Substitutions in a nanobody against a bacterial KNR4-like protein

This site posed a mixed chemical problem. It offered greasy phenylalanine and leucine side chains, mostly on loops, interspersed with acids, lysines and free backbone groups. A binder had to cover the nonpolar parts without stranding the polar ones away from water. The target was a bacterial KNR4-like protein, annotated as coordinating cell wall assembly and proliferation, and the binder was a nanobody. All structures and binding outcomes here were computed, and none was measured.

Target sequence: MKIKEFINFLENKMKTKPNLFLFRDNEPKATIEDVNNIEKILLGKLPESFIEFQIKFGGGTFGFAEIFSVCENSDFYVLNNENVLEKDFFPVSDDQCGGVYCFKKNNEKFEDKIYYLDLSNLEVIVEETEFNFIQMFMKLAFNK

Starting nanobody: EVQLVESGGGLVQAGGSLRLSCVASGITSKRFMMAWYRQPPGNERDWVATINNRRTKYADSVKGRFTVSRDNAKNTLYLQMNSLEPEDTATYYCWDDLNEIWGQGTLVTVSS

Backbone model:
Amino acid sequence: MKIKEFINFLENKMKTKPNLFLFRDNEPKATIEDVNNIEKILLGKLPESFIEFQIKFGGGTFGFAEIFSVCENSDFYVLNNENVLEKDFFPVSDDQCGGVYCFKKNNEKFEDKIYYLDLSNLEVIVEETEFNFIQMFMKLAFNK
Amino acid sequence: EVQLVESGGGLVQAGGSLRLSCVASGITSKRFMMAWYRQPPGNERDWVATINNRRTKYADSVKGRFTVSRDNAKNTLYLQMNSLEPEDTATYYCWDDLNEIWGQGTLVTVSS
């Protein structure tokens, strides 16, 4: 599924299944400046699909998922939670169970591939998943 | 198969308290979004409260009087109802948003 098709799907889901979005209120949408600032701080370019998602919706709660925000004025701002910040990883979604789904930086670029970081123990365990951002979102937000 | 069983309903005087339980069986996910609804006699089901892994939300009519909580080890959802009013009389239902399943309900009657 391409990002533009996904955006249309998600907008329609919000209209037809509003109870899945009960916890989603007043999340700021990202500006280009918000994206540029976070990329500068983390010294890495974010995937295009994630950028378009952030500009259209921001972060916050979507169904059963919580998506970190690049907006400093969001309660879900990615840099506010030091516990999920690991070197060379960008947190995308807190699983609320001791782990976090992330992009991994390679050569100043975060690729559109999801890694799962288990943060429940003293040593961080990193697992590569088979998902990109959209696939992870569908799995987490809608139990698909 | 997921099943939800409510308990704890009964007759209580206005100003009293009750605690409802909803035991979930067949749960395979640590992620959850569960809710309490209530259906007053002759009326539609109304939302009461929702809880997920991190947050809770309440209907305005029960805010400050009702508290939803969950025991993750027992897969049990609770609704603590304080300062009960006759308008709280209803059948209370547990709902699992993830599995889209209702419990059978438990009747709460608040007498004046």

Numbering runs sequentially along each chain, with no antibody scheme. Every substitution was in the nanobody, and each variant was built on and compared with the working design, meaning the best one up to that point.

The first variant was Arg54→Asp + Leu98→Ala. Arg54, in CDR2, had formed salt bridges with the target's Glu66 and Asp94, while Leu98, in CDR3, had rested against its Phe64 and Asn143. The pair was predicted to be very harmful, and no reliable binding mode emerged. Placing an acid beside two acids and trimming a nonpolar contact could both have cost something, but their shares could not be separated.

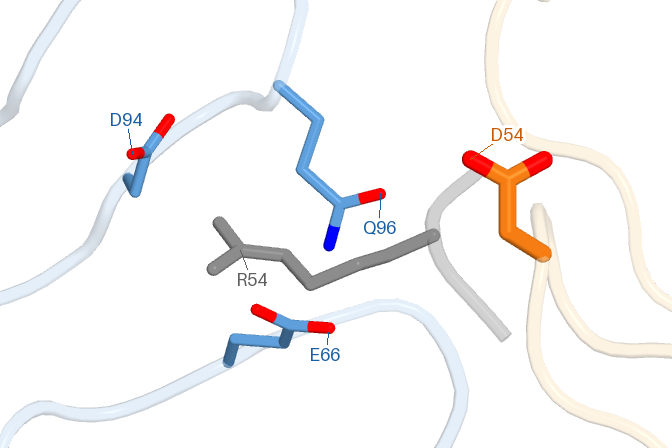
Arg54→Asp near the target's Glu66, Asp94 and Gln96, with the old side chain gray, the new one orange and target residues blue. Dashes in these pictures mark polar contacts in a single prediction; the text follows the consensus of the predictions, so the two can differ.

Arg55→Thr changed a CDR2 residue that lay against the target's Phe23 and hydrogen bonded to its backbone and to Thr61. It was predicted to be harmful. The model could not place this variant with confidence, but threonine was probably too short to do the arginine's jobs.

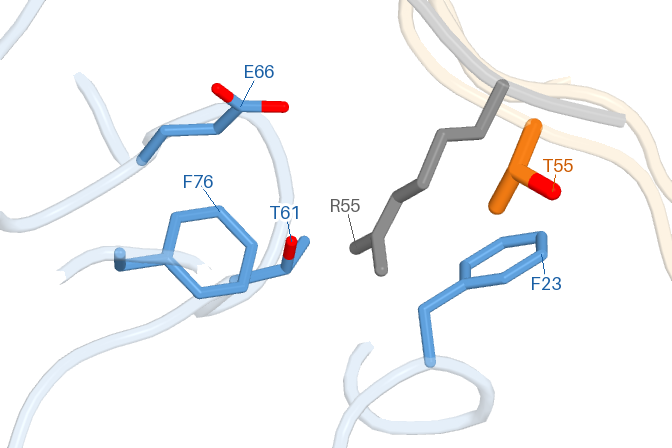
Arg55→Thr with the target's Phe23, Thr61, Glu66 and Phe76.

In CDR3, Asp97→Trp replaced a small acid that touched the target's Phe64. The prediction was that this was harmless, with no real gain, so it was not kept. Tryptophan contacted both Phe64 and the target's Asn19, while the binder's Arg55 lost its hydrogen bond to Thr61. There was apparently room for a large ring, but little reward for it.

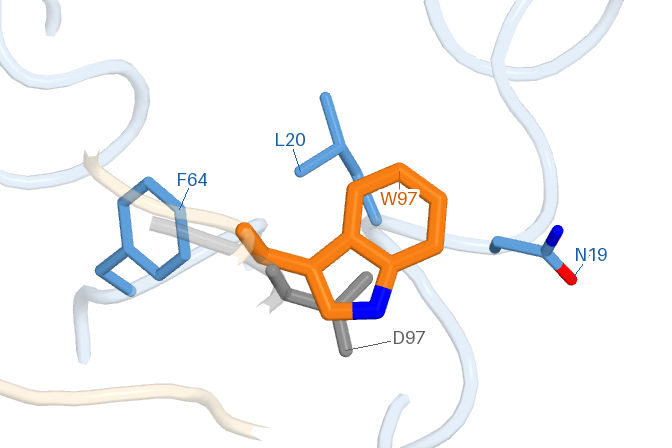
Asp97→Trp beside the target's Asn19, Leu20 and Phe64.

Arg54→Tyr, on its own, removed the positive charge that paired with the target's Glu66 and Asp94. It was predicted to be severely harmful, leaving the complex without a dependable arrangement. Tyrosine can donate a hydrogen bond but cannot balance two carboxylates, which suggested that the charge mattered.

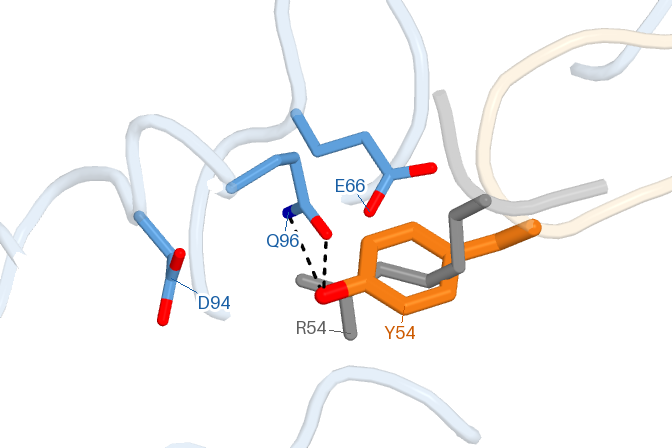
Arg54→Tyr facing the target's Glu66, Asp94 and Gln96.

Asn53→Gly altered a CDR2 residue that only grazed the target's Gln96. The modelled effect was strongly harmful, and the binding mode became uncertain. So slight a contact did not explain this. Glycine may have loosened the loop that presented the neighboring arginines.

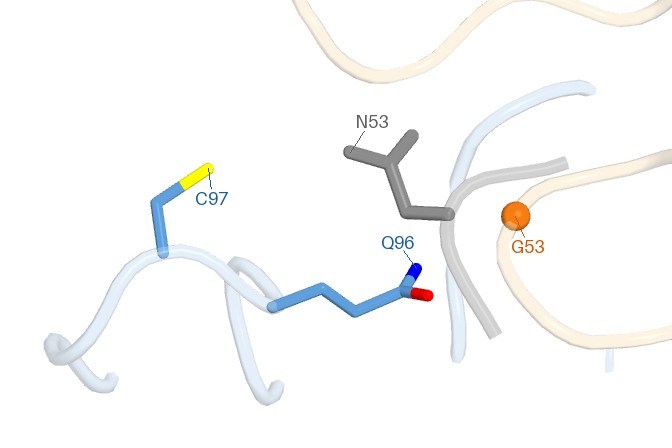
Asn53→Gly near the target's Gln96 and Cys97.

Asn52→Arg + Leu98→Tyr enlarged two residues, the CDR2 asparagine lying against the target's Phe23 and the leucine touching its Phe64 and Asn143. Together they were predicted to be very harmful. No trustworthy complex resulted. Crowding around the phenylalanines was plausible, though neither substitution was tested alone.

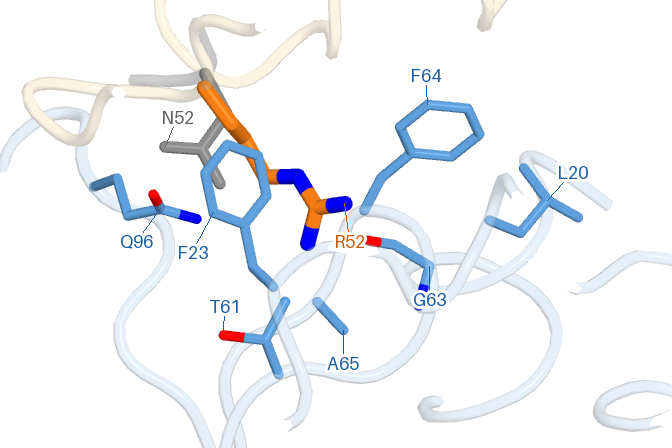
Asn52→Arg, laid onto the earlier design's pose, among target residues including Leu20, Phe23, Thr61 and Phe64.

Ile51→Tyr + Leu98→Gly combined a change at a CDR2 residue that just brushed the target's Phe23 with removal of the side chain against its Phe64 and Asn143. This variant came out as harmful in the prediction, with no well-defined placement on the target. Glycine could have left Phe64 less covered, or tyrosine could have disturbed CDR2.

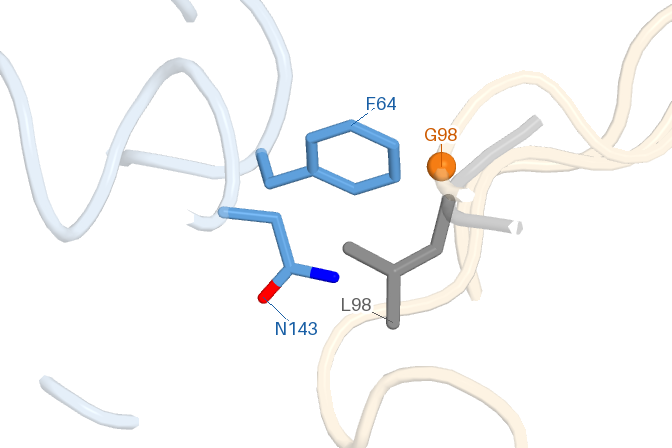
Leu98→Gly with the target's Phe64 and Asn143.

Arg54→Pro put a rigid ring in place of the arginine bridging the target's Glu66 and Asp94. It was predicted to be highly harmful, and the model again failed to settle on a complex. Proline may have strained the loop, but the simplest inference was that every replacement here had removed the positive charge.

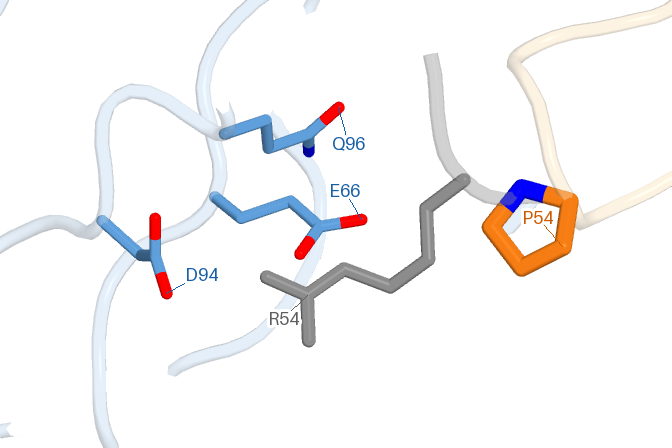
Arg54→Pro opposite the target's Glu66, Asp94 and Gln96.

Asp97→Glu added one methylene to the acid touching the target's Phe64. This was predicted to be helpful, and the variant became the working design. Glutamate kept Phe64 and also reached the target's Leu20, a contact that neither aspartate nor tryptophan had made. Its longer stem probably covered both nonpolar residues while leaving the carboxylate accessible to water.

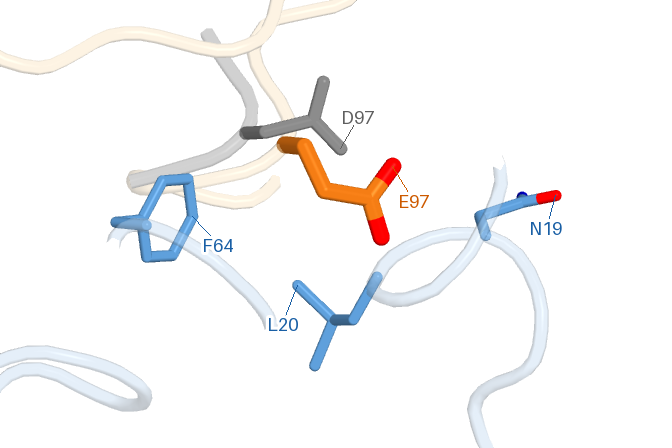
Asp97→Glu alongside the target's Asn19, Leu20 and Phe64.

The next variant was Arg31→Gln + Thr50→Ile. Arg31, in CDR1, had hydrogen bonded to the backbone of the target's Phe64 and leaned on Phe64 and Leu140, while Thr50, in CDR2, had touched its Leu22 and Phe23. The combination was predicted to be harmful. Ile50 kept both contacts, but Gln31 only skimmed Phe64, Asp95 and Gln96. The binder's Glu97 gained a hydrogen bond to Asn19, while its Lys30 left the target's Cys97 and its Lys57 no longer lay against Leu22. The binder seemed to have shifted, and either substitution could have been responsible.

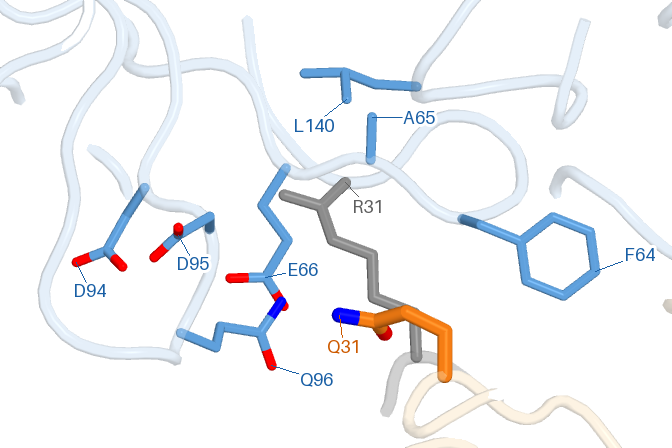
Arg31→Gln among target residues including Phe64, Asp95, Gln96 and Leu140.

Arg55→Lys kept the charge of a residue that, in the working design, lay along the target's Phe23, hydrogen bonded to its backbone and paired with Asp25. The model predicted it to be harmful. Lysine still touched Phe23 but made neither polar contact, and the binder's Arg54 lost its bridge to Asp94. Taken with the threonine result, this suggested a need for arginine's reach and its broad guanidinium group, which can serve several partners at once.

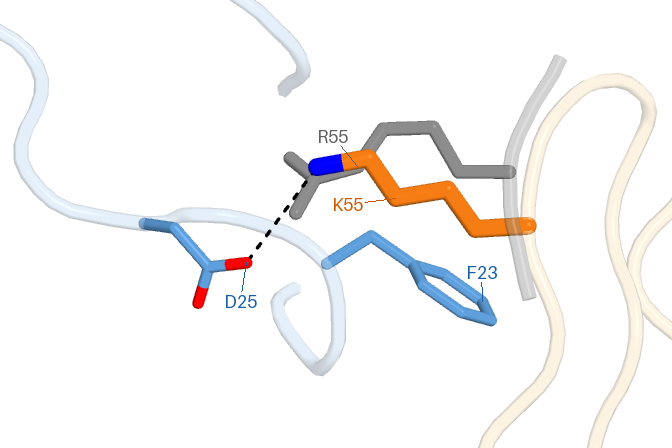
Arg55→Lys with the target's Phe23 and Asp25.

Leu98→Arg put a long, charged side chain where leucine had met the target's Phe64 and Asn143. It was predicted to be helpful and joined Glu97 in the working design. Arginine stayed against Phe64, although the packing against Asn143 disappeared, as did a contact between the binder's framework Trp47 and the target's Leu22. The contacts did not explain the gain. Perhaps the arginine's stem stood in for leucine while its tip suited the exposed surroundings near the target's C-terminus.

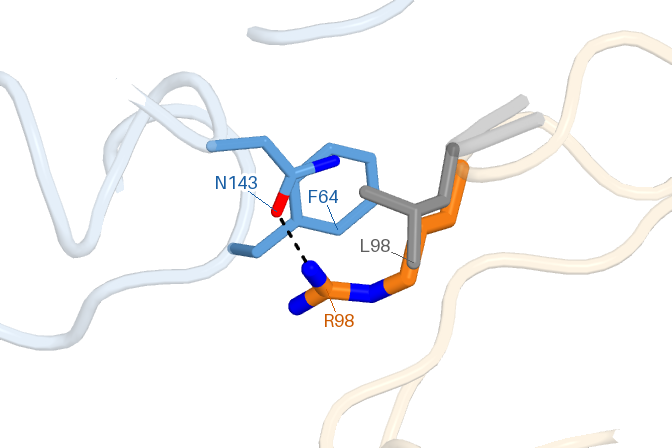
Leu98→Arg next to the target's Phe64 and Asn143.

Arg31→Asn shortened a residue that now hydrogen bonded to the target's Gln96 and to the Phe64 backbone. The change was predicted to be harmless but no improvement, and it was set aside. Asparagine kept only the Gln96 bond, implying that the backbone bond was dispensable.

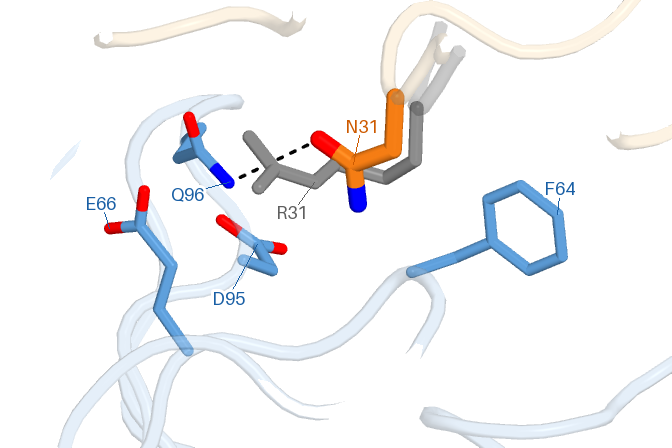
Arg31→Asn with the target's Phe64, Glu66, Asp95 and Gln96.

Arg31→Lys tried another positive residue against the same target partners, Gln96 and the Phe64 backbone. This too was harmless in the prediction, and Arg31 stayed. Lysine likewise bonded only to Gln96. Since neutral asparagine had done about as well, charge seemed unimportant here.

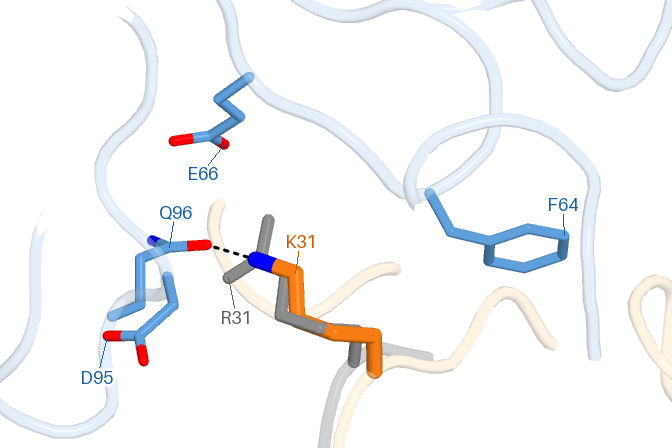
Arg31→Lys with the target's Phe64, Glu66, Asp95 and Gln96.

Thr56→Tyr placed an aromatic ring at a CDR2 position that had only marginal contact with the target's Phe23. The predicted effect was harmful. Tyrosine came no closer to engaging Phe23, so the contacts gave no explanation. Threonine may have better supported the loop between Arg55 and Lys57.

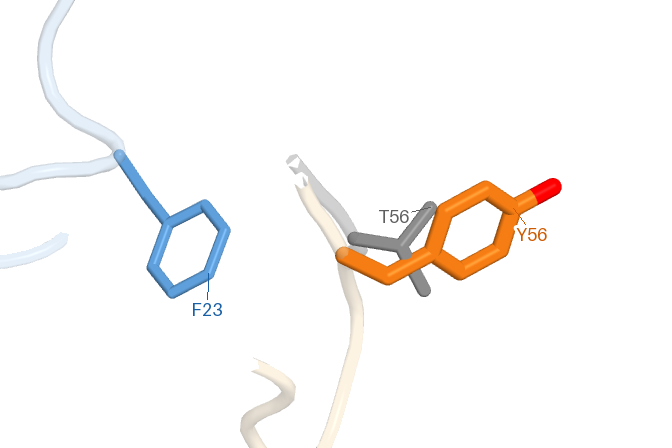
Thr56→Tyr near the target's Phe23.

Glu97→Pro replaced the glutamate spanning the target's Leu20 and Phe64. It was predicted to be very harmful. Proline kept Leu20 but lost Phe64, which every other residue tried here had touched. New contacts appeared from the binder's Arg31 to the Leu140 backbone, Met33 to Gly63 and Trp47 to Leu22, without compensating. Losing Phe64 and constraining the CDR3 backbone were both plausible causes.

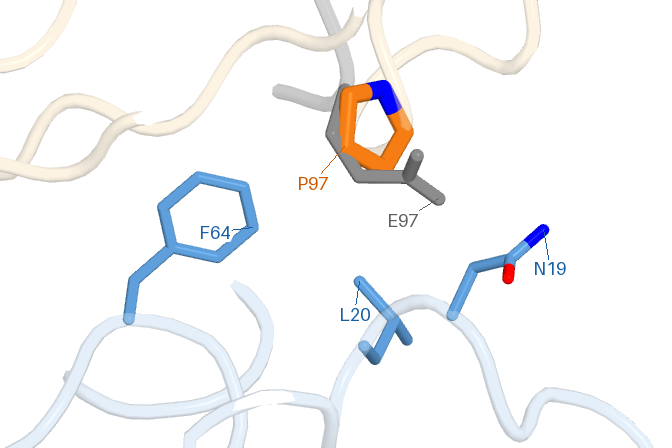
Glu97→Pro beside the target's Asn19, Leu20 and Phe64.

Glu100→Ser removed the CDR3 acid that formed a salt bridge with the target's Lys17. The prediction marked it as harmful. Serine made no lasting contact with the target, presumably because it lacked both the reach and the charge.

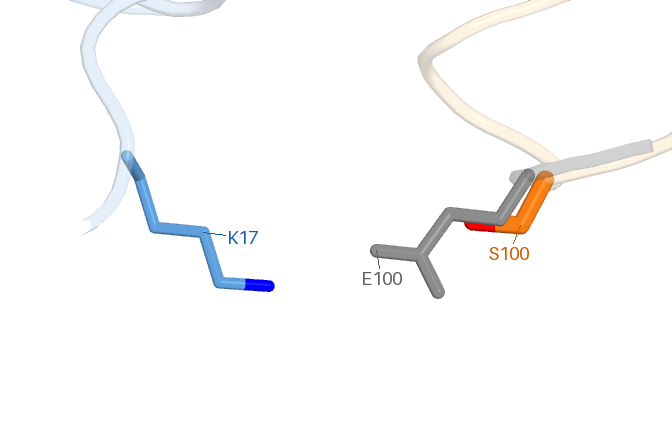
Glu100→Ser with the target's Lys17.

Arg31→Ile + Ile51→Arg exchanged residue types between two positions. Arg31 had bonded to the target's Gln96 and Phe64 backbone, and Ile51 had lightly touched its Phe23. The pair was predicted to be helpful and became the working design. Ile31 nestled against Phe64 and Gln96 without those hydrogen bonds, while Arg51 remained at the fringe of Phe23. Nonpolar packing at position 31 was a reasonable explanation, but an indirect effect of Arg51 was also possible, and neither was tested alone.

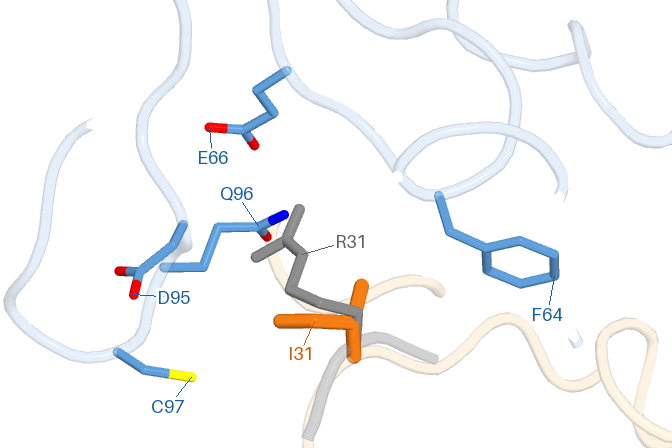
Arg31→Ile among the target's Phe64, Glu66, Asp95, Gln96 and Cys97.

The best design overall therefore carried Arg31→Ile + Ile51→Arg + Asp97→Glu + Leu98→Arg. It was predicted to be far better than the start, with a confidently modelled interface in which Arg98 also hydrogen bonded to the backbone of the target's Asn143.

Final nanobody: EVQLVESGGGLVQAGGSLRLSCVASGITSKIFMMAWYRQPPGNERDWVATRNNRRTKYADSVKGRFTVSRDNAKNTLYLQMNSLEPEDTATYYCWDERNEIWGQGTLVTVSS

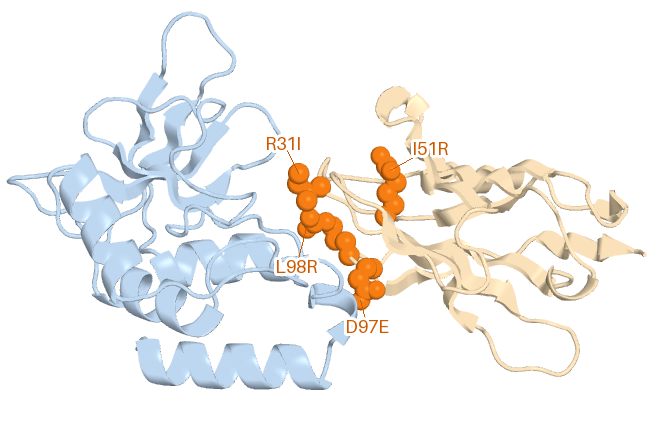
The whole final complex, with the target pale blue, the binder pale orange and the side chains that differ from the start as orange spheres.

The predictions favored a binder that covered the target's two phenylalanines and paired the charges around them. Around Phe23, the binder's Met33, Thr50, Asn52, Arg55 and Lys57 supplied the cover, with the last two also engaging the target's backbone and Asp25. Of these, only position 55 was varied alone, and it preferred arginine even over lysine. Around Phe64, the predictions favored side chains with nonpolar stems, namely glutamate at 97, which also reached Leu20, and arginine at 98. Position 31 was more tolerant, and did best as isoleucine in combination with Arg51.

Among the charge pairs, the predictions favored arginine at 54 for the target's Glu66 and Asp94, and glutamate at 100 for its Lys17. They argued against removing those charges, against proline at 54 or 97, and against glycine at 53 or tyrosine at 56, two CDR2 positions that mattered despite hardly meeting the target.